Researcher: The binder covers one face of the cyclin-dependent kinases regulatory subunit, a patch of strands flanked by loops.

The target sequence is MGQIQYSEKYFDDTFEYRHVVLPPEVAKLLPKNRLLAETEWRAIGVQQSRGWVHYAIHRPEPHIMLFRRPLNYQQNQENQAQAHQTLLAK

The starting minibinder is DEDEEEAQQQQPPDFDDNAINDAQLEGILRRLLQQQQQRPNTPQTRRIRRLLRRILRRLREARALEAA

Structure prediction before any mutation:
Amino acid sequence: MGQIQYSEKYFDDTFEYRHVVLPPEVAKLLPKNRLLAETEWRAIGVQQSRGWVHYAIHRPEPHIMLFRRPLNYQQNQENQAQAHQTLLAK
Amino acid sequence: DEDEEEAQQQQPPDFDDNAINDAQLEGILRRLLQQQQQRPNTPQTRRIRRLLRRILRRLREARALEAA
């Protein structure tokens, strides 16, 4: 009974990053040497918020998926939601 | 002329030019590891550094074999 493991986020000056470790039964669903679009990695069972990009393949251990997204992505989405709420407020 | 350049423009094929290759990934991992070493030593940052070192080591070993 394997579970997908999600790391904590780590950062550089441009992106936030995360790695996701797939159990063997999920890893065999990965296409070899191909980056997955969001719909594709969701289809194999990866569950994480929007904006994550499968940006690179670690060929020696492809069951370790490498993700990144622009720094402050979630804050920017919250700011847009708050701006809409402010416009609707009396 | 700019029109002639546009007429000679070939639409790039939809292929994996944007894919990060192994050398580029090694550079990214080295930078990330260096930045994580500047973070406080917590259980979380130790786990991240440990995995980044493992990934970087395996990638360097694989690249060395291909270069031989």

What meets what?

Modeller: All structures and binding effects here are computed, and none is a laboratory measurement. The binder's second helix lays L25, I28 and L32 against target A56, L66, Y17 and Y10. Its third helix sets L51 against target H19 and I55 against target H58. Salt bridges join binder D22 to target R59, binder R31 to target D12, binder R47 to target E8, and binder R54 and R58 to target E61.

Researcher: Will changing the binder with L25→Q, R47→M and E66→I let it engage the target more strongly?

Modeller: No, far less strongly, by prediction. Binder L25 gives up a nonpolar seat on target A56 and L66, and binder R47 its charge pairing with target E8. Binder E66 only grazes target R59 beforehand. The variant has no reliable placement, so its contacts are unknown.

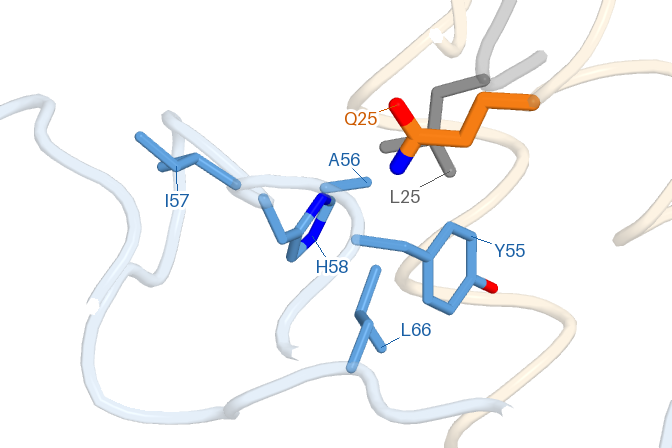
L25→Q near target A56 and L66, with the old side chain gray, the new one orange and target residues blue, as in all close-ups. The close-ups each come from a single predicted structure, whose polar contacts are dashed; a bond that most other predictions lack is treated as absent in the text.

Researcher: Assume L25→S, I28→F and L51→F are introduced. Is binding predicted to drop?

Modeller: No, it's predicted to stay level. Binder S25 loses its target contacts, but F28 adds target Y55 and F51 adds target I64 and L66. The binder shifts, breaking its D22 salt bridge. Gains and losses may cancel, and the starting design stays.

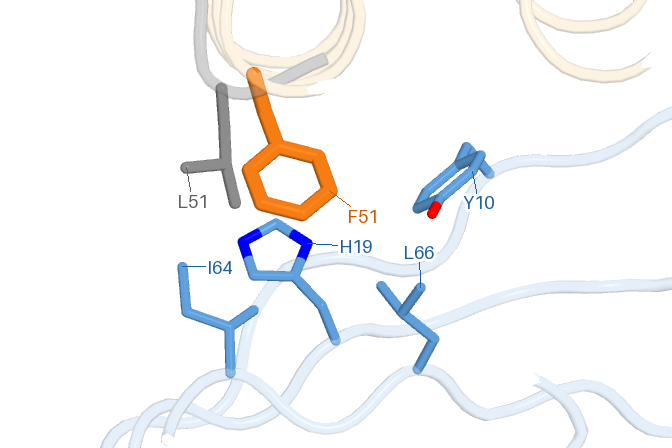
L51→F beside target H19, I64 and L66.

Researcher: Claim: the variant with R47→Y, L52→D and R58→N is a better binder. Agree or disagree?

Modeller: Disagree; it's predicted to bind far worse. The arginines that pair with target E8 and E61 go, and a charge replaces the leucine against target Y10. Burying that charge could be costly, but the placement is too uncertain to tell.

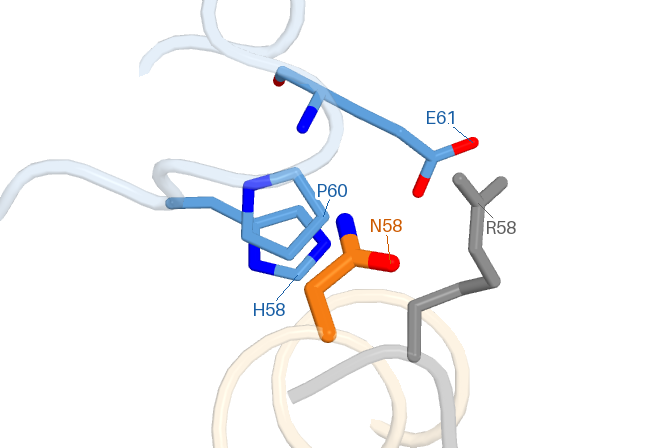
R58→N near target H58, P60 and E61, with the variant laid onto the earlier design's pose.

Researcher: Will D22→F, Q44→Y and L52→W strengthen binding?

Modeller: No, the predicted binding is much weaker. Aromatic rings replace binder residues that meet target R59, E8 and Y10. Lost charge pairing or crowding could be responsible, though again no dependable complex emerges.

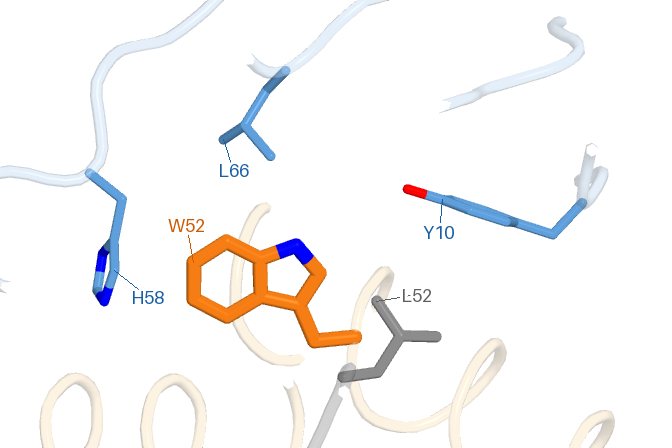
L52→W near target Y10, H58 and L66.

Researcher: Assume Q10→Y, L51→F and I55→A go in. Is binding predicted to drop?

Modeller: No, it's predicted to rise greatly. Binder F51 keeps target H19 and reaches I64, while the smaller A55 still meets target H58. Binder position 10 has no lasting contact either way. The ring and the alanine, one helical turn apart, may fit the surface better together, though neither is isolated. All three changes carry forward in the best design so far.

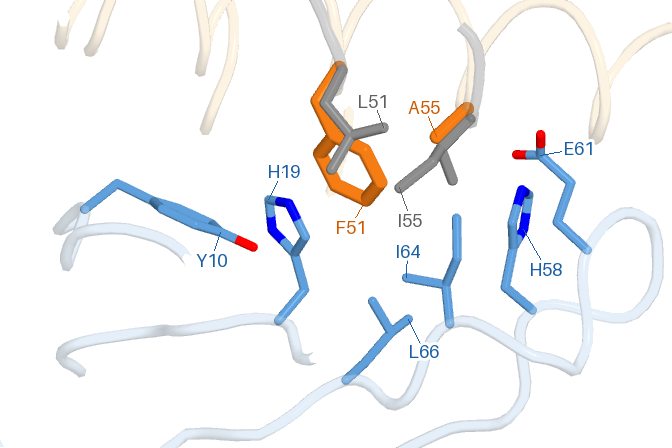
L51→F and I55→A beside target H19, H58 and I64.

Researcher: Claim: adding D22→Y, F51→Y and R54→Q beats that design. Agree or disagree?

Modeller: Disagree; it binds worse in the model. Binder Y51 keeps the same neighbours, but Y22 trades the salt bridge with target R59 for a hydrogen bond and packing, and Q54 lets go of target E61. New contacts with target F11 and H58 apparently don't compensate.

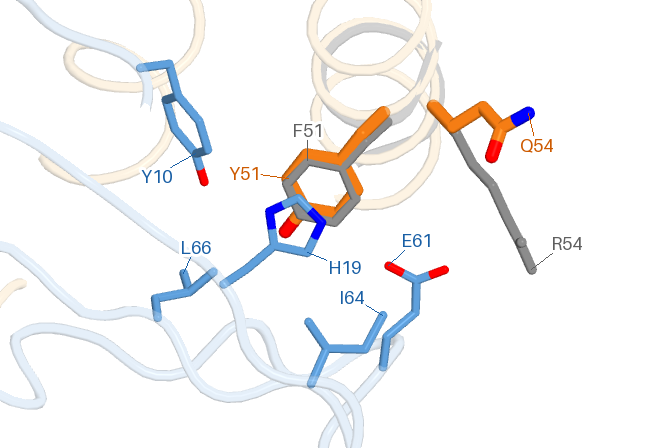
F51→Y and R54→Q near target H19, I64 and E61.

Researcher: Will L25→F, I28→Y and R58→F give a stronger grip?

Modeller: No, a far weaker one is predicted. Binder F25 and F58 keep their neighbours, and Y28 adds hydrogen bonds to target Y17 and R68. Yet the binder moves, and its I20 leaves target Y55 and A56. The added bulk may push it out of position.

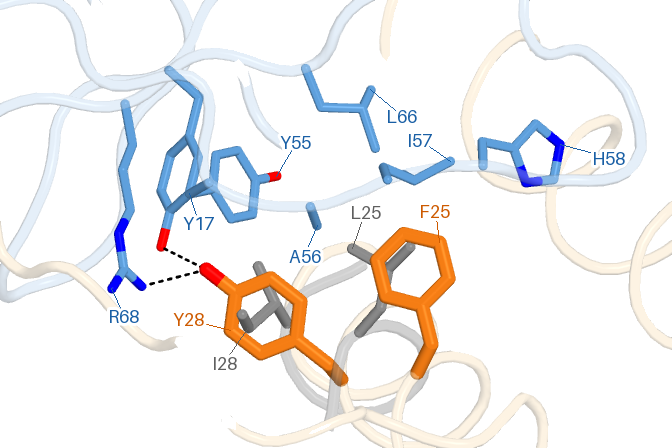
L25→F and I28→Y near target Y17, A56, L66 and R68.

Researcher: Suppose Q35→R, R39→M and A62→H are introduced. Does predicted binding drop?

Modeller: No, it rises. Binder R35 still lies against target D12 and adds a salt bridge to D13, a natural match for this acidic loop. Binder H62 rests on target R59 and P60, where alanine hardly reaches, while M39 loses a faint touch on target F11. Either gain could matter, and all three changes join the best design so far.

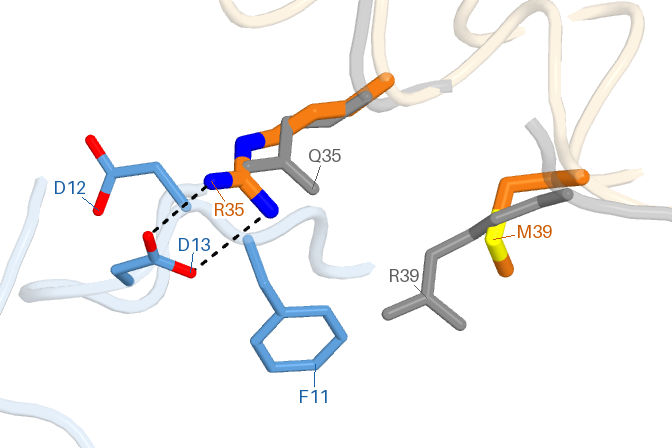
Q35→R and R39→M beside target F11, D12 and D13.

Researcher: Claim: L32→M, R58→P and L59→Q make a better binder. Agree or disagree?

Modeller: Disagree; predicted binding is far worse. Binder M32 spreads onto target F11 and D12, but P58 and Q59 lose target P60, and the position 58 salt bridge goes. Proline probably distorts the helix. The binder shifts, and its R31 parts from target D12.

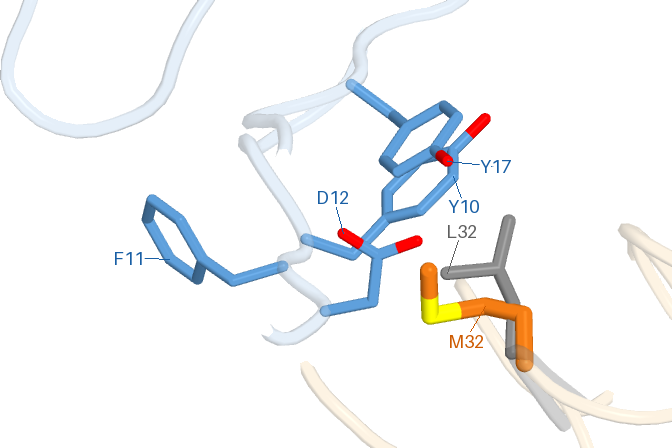
L32→M among target Y10, F11, D12 and Y17.

Researcher: Will L32→V, R58→K and L59→Y let it engage more strongly?

Modeller: No, the model has it engaging far less strongly. Binder V32 keeps target Y10 and Y17, and Y59 adds target H58. Binder K58, though positive, makes no salt bridge to target E61, and binder H62 loses target R59. Arginine's reach and shape may matter beyond its charge.

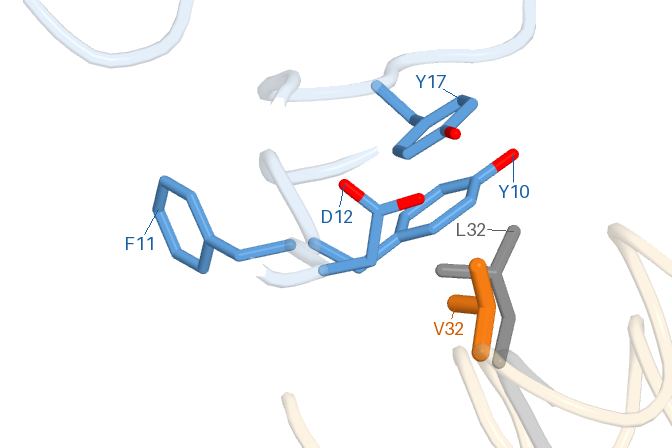
L32→V beside target Y10 and Y17.

Researcher: Assume L25→R, R31→Q and Q36→T are made. Is binding predicted to drop?

Modeller: Yes, sharply. Binder R25 hydrogen-bonds to the backbone of target I57, but leaves L66 and sits near target R59, where like charges should repel. Binder Q31 cannot keep the salt bridge to target D12, T36 loses a light touch on target Y10, and the binder moves.

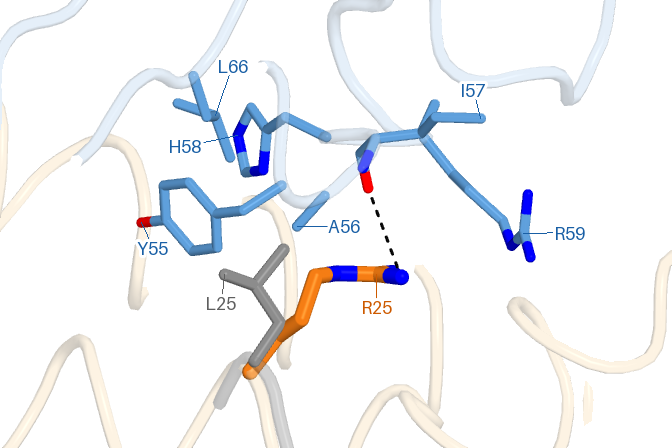
L25→R near target A56, I57, R59 and L66.

Researcher: Claim: R35→S, A55→L and R58→Y improve on the best design so far. Agree or disagree?

Modeller: Disagree; it's expected to bind much worse. Binder S35 and Y58 give up the salt bridges to target D13 and E61. Binder L55 meets target H58 just as alanine does, and binder L59 loses target P60. Uncharged side chains seem a poor match for these acidic loops.

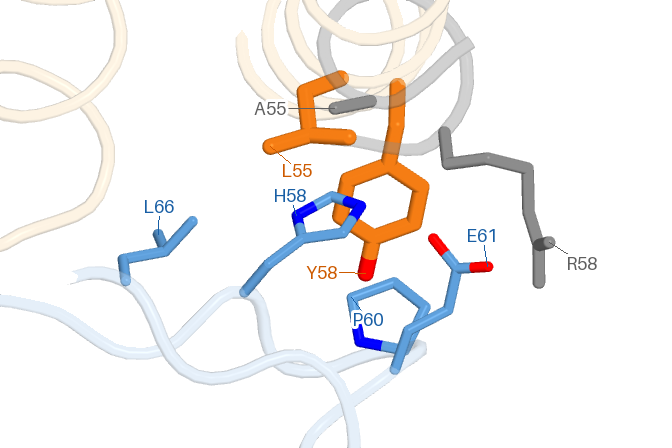
R58→Y and A55→L near target H58, P60 and E61.

Researcher: Will D22→N, L52→V and R58→L tighten binding?

Modeller: No, it's predicted to weaken. Binder N22 only brushes target I57 and R59, and V52 loses slight contact with target Y10. Binder L58 still covers target P60 and E61, but without a charge. The missing salt bridges are a plausible cause.

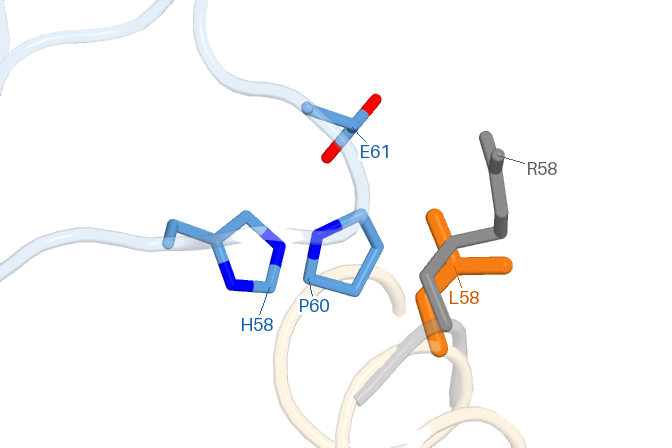
R58→L beside target P60 and E61.

Researcher: Assume E2→T, L32→P and R35→E are introduced. Is binding predicted to drop?

Modeller: Yes, it's predicted to drop. Binder position 2 stays off the target. Binder P32 keeps target Y10 and Y17 but may strain its helix. Binder E35 leaves target D12 and D13 for F11, as an acid beside an acidic loop might.

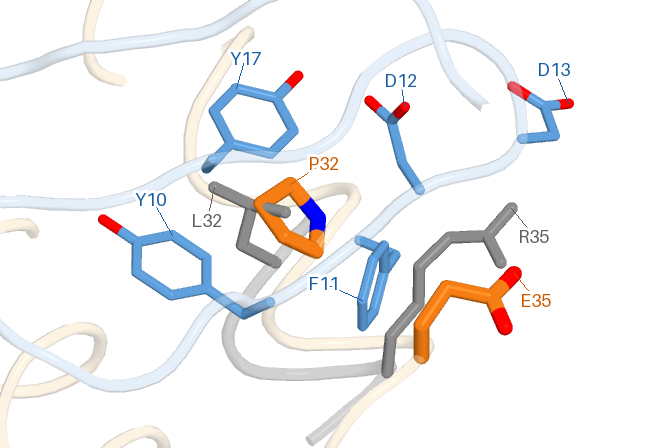
L32→P and R35→E near target Y10, D12, D13 and Y17.

Researcher: Claim: the R54→E, A55→L and R58→N variant binds better. Agree or disagree?

Modeller: Disagree; it's predicted to bind worse. Target E61 loses its arginine partners and gets only a hydrogen bond from binder N58, probably a weak substitute. Binder L55 gains no new neighbour, and binder R31 loses its salt bridge too.

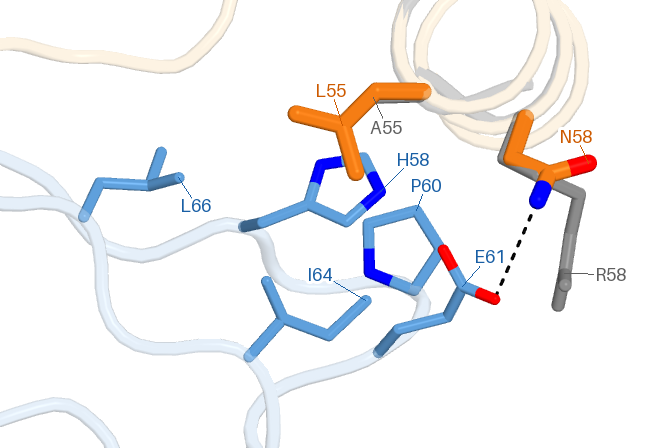
R58→N and A55→L near target H58, P60 and E61.

Researcher: Will L32→F, R58→L and L59→V let it hold more strongly?

Modeller: No, far less strongly, the predictions say. Binder F32 adds target F11 and D12, but may crowd its neighbours: binder I28 leaves target Y17 and binder R31 unpairs from target D12. Binder V59 keeps target P60, while L58 cannot form the salt bridge to target E61.

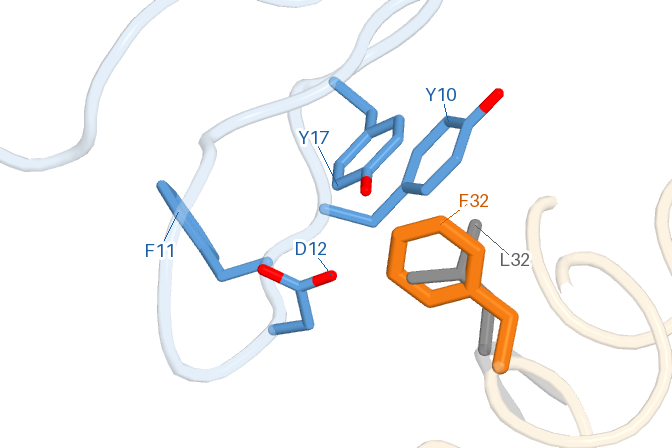
L32→F among target Y10, F11, D12 and Y17.

Researcher: Suppose E2→K, L25→V and R47→D go in. Is binding predicted to drop?

Modeller: No, it's predicted to stay level, and the changes aren't kept. Binder K2 makes no contact, V25 only skims target A56, I57 and L66, and D47 loses target E8. The contacts don't explain the tolerance, though it suggests that salt bridge is dispensable.

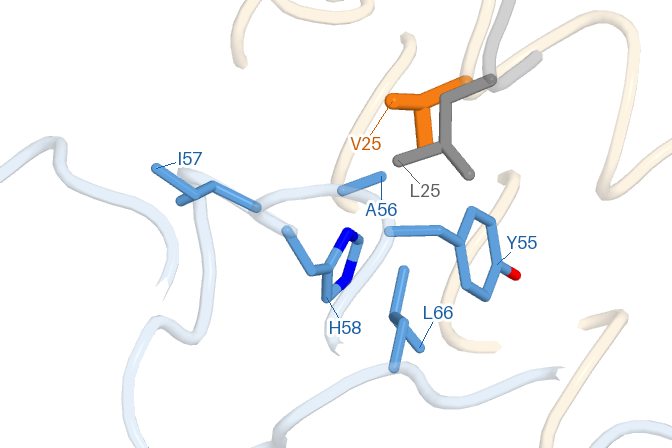
L25→V near target A56, I57 and L66.

Researcher: Claim: R35→V, L52→Q and R58→F give a better binder. Agree or disagree?

Modeller: Disagree; the computed binding is worse. Binder Q52 grazes target Y10 as leucine does. Binder V35 leaves target D12 and D13, and F58 keeps its packing but loses the salt bridge to target E61. Nonpolar contact seems not to replace charge pairing here.

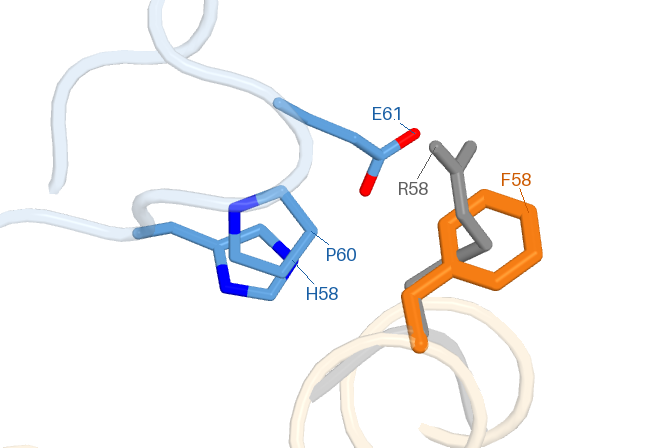
R58→F beside target P60 and E61.

Researcher: Will L25→Y, L32→A and Q36→D strengthen the interaction?

Modeller: No, it's predicted to weaken greatly. Binder Y25 gains a hydrogen bond to target H58, but A32 no longer reaches target Y17 and D36 loses its faint contact with target Y10. Binder R31 and L59 also lose their partners. Too much bulk at 25 and too little at 32 may both contribute.

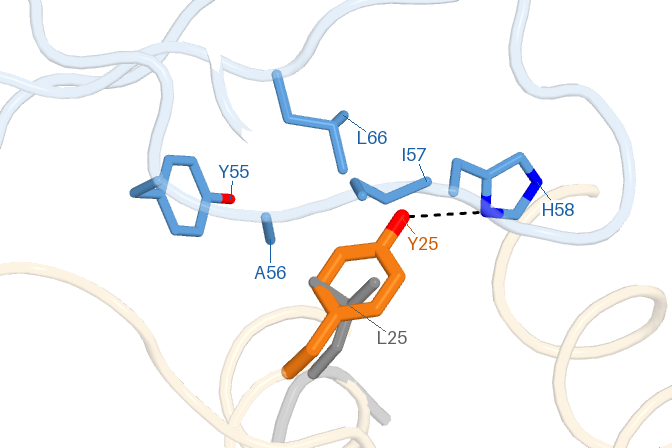
L25→Y near target A56, H58 and L66.

Researcher: Which design is best overall?

Modeller: The one from the eighth step, carrying Q10→Y, Q35→R, R39→M, L51→F, I55→A and A62→H. It is predicted to bind far better than the start, with a confidently modelled interface.

Its sequence is DEDEEEAQQYQPPDFDDNAINDAQLEGILRRLLQRQQQMPNTPQTRRIRRFLRRALRRLREHRALEAA

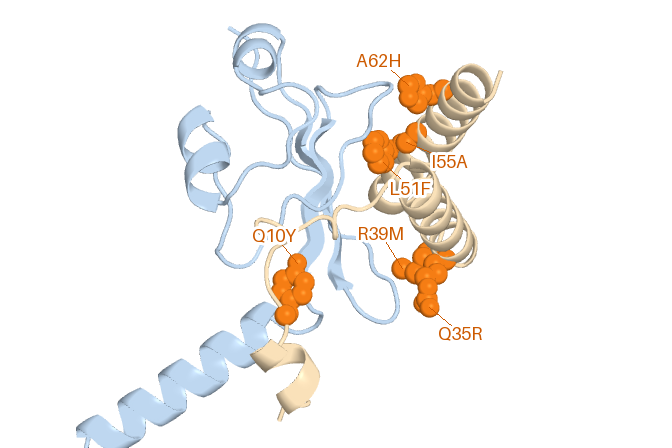
The final complex, with the target pale blue, the binder pale orange and side chains that differ from the start as orange spheres.

Researcher: So what does this target want from a binder?

Modeller: The predictions favor a close-fitting nonpolar centre with matched charges around it. Changes always come in groups, so each preference is an inference.

In the centre, they favor binder L32 against target Y10 and Y17, I28 against target Y17, and F51 against target H19 and I64, paired with a small A55 by target H58. Binder L25 suits target A56 and L66; variants with smaller residues there hold level, while those with glutamine, arginine or a ring fare far worse.

Around the edge, they favor binder R31 and R35 for target D12 and D13, binder R54 and R58 for target E61, and binder D22 for target R59. Binder L59 and H62 cover target P60. Binder R47 appears less important.

The predictions argue against replacing binder R58 or L32, since every such variant loses ground, and against helix prolines or charges placed beside like charges. Extra contacts from a bulky side chain are a poor bargain when they displace the neighbours that already fit.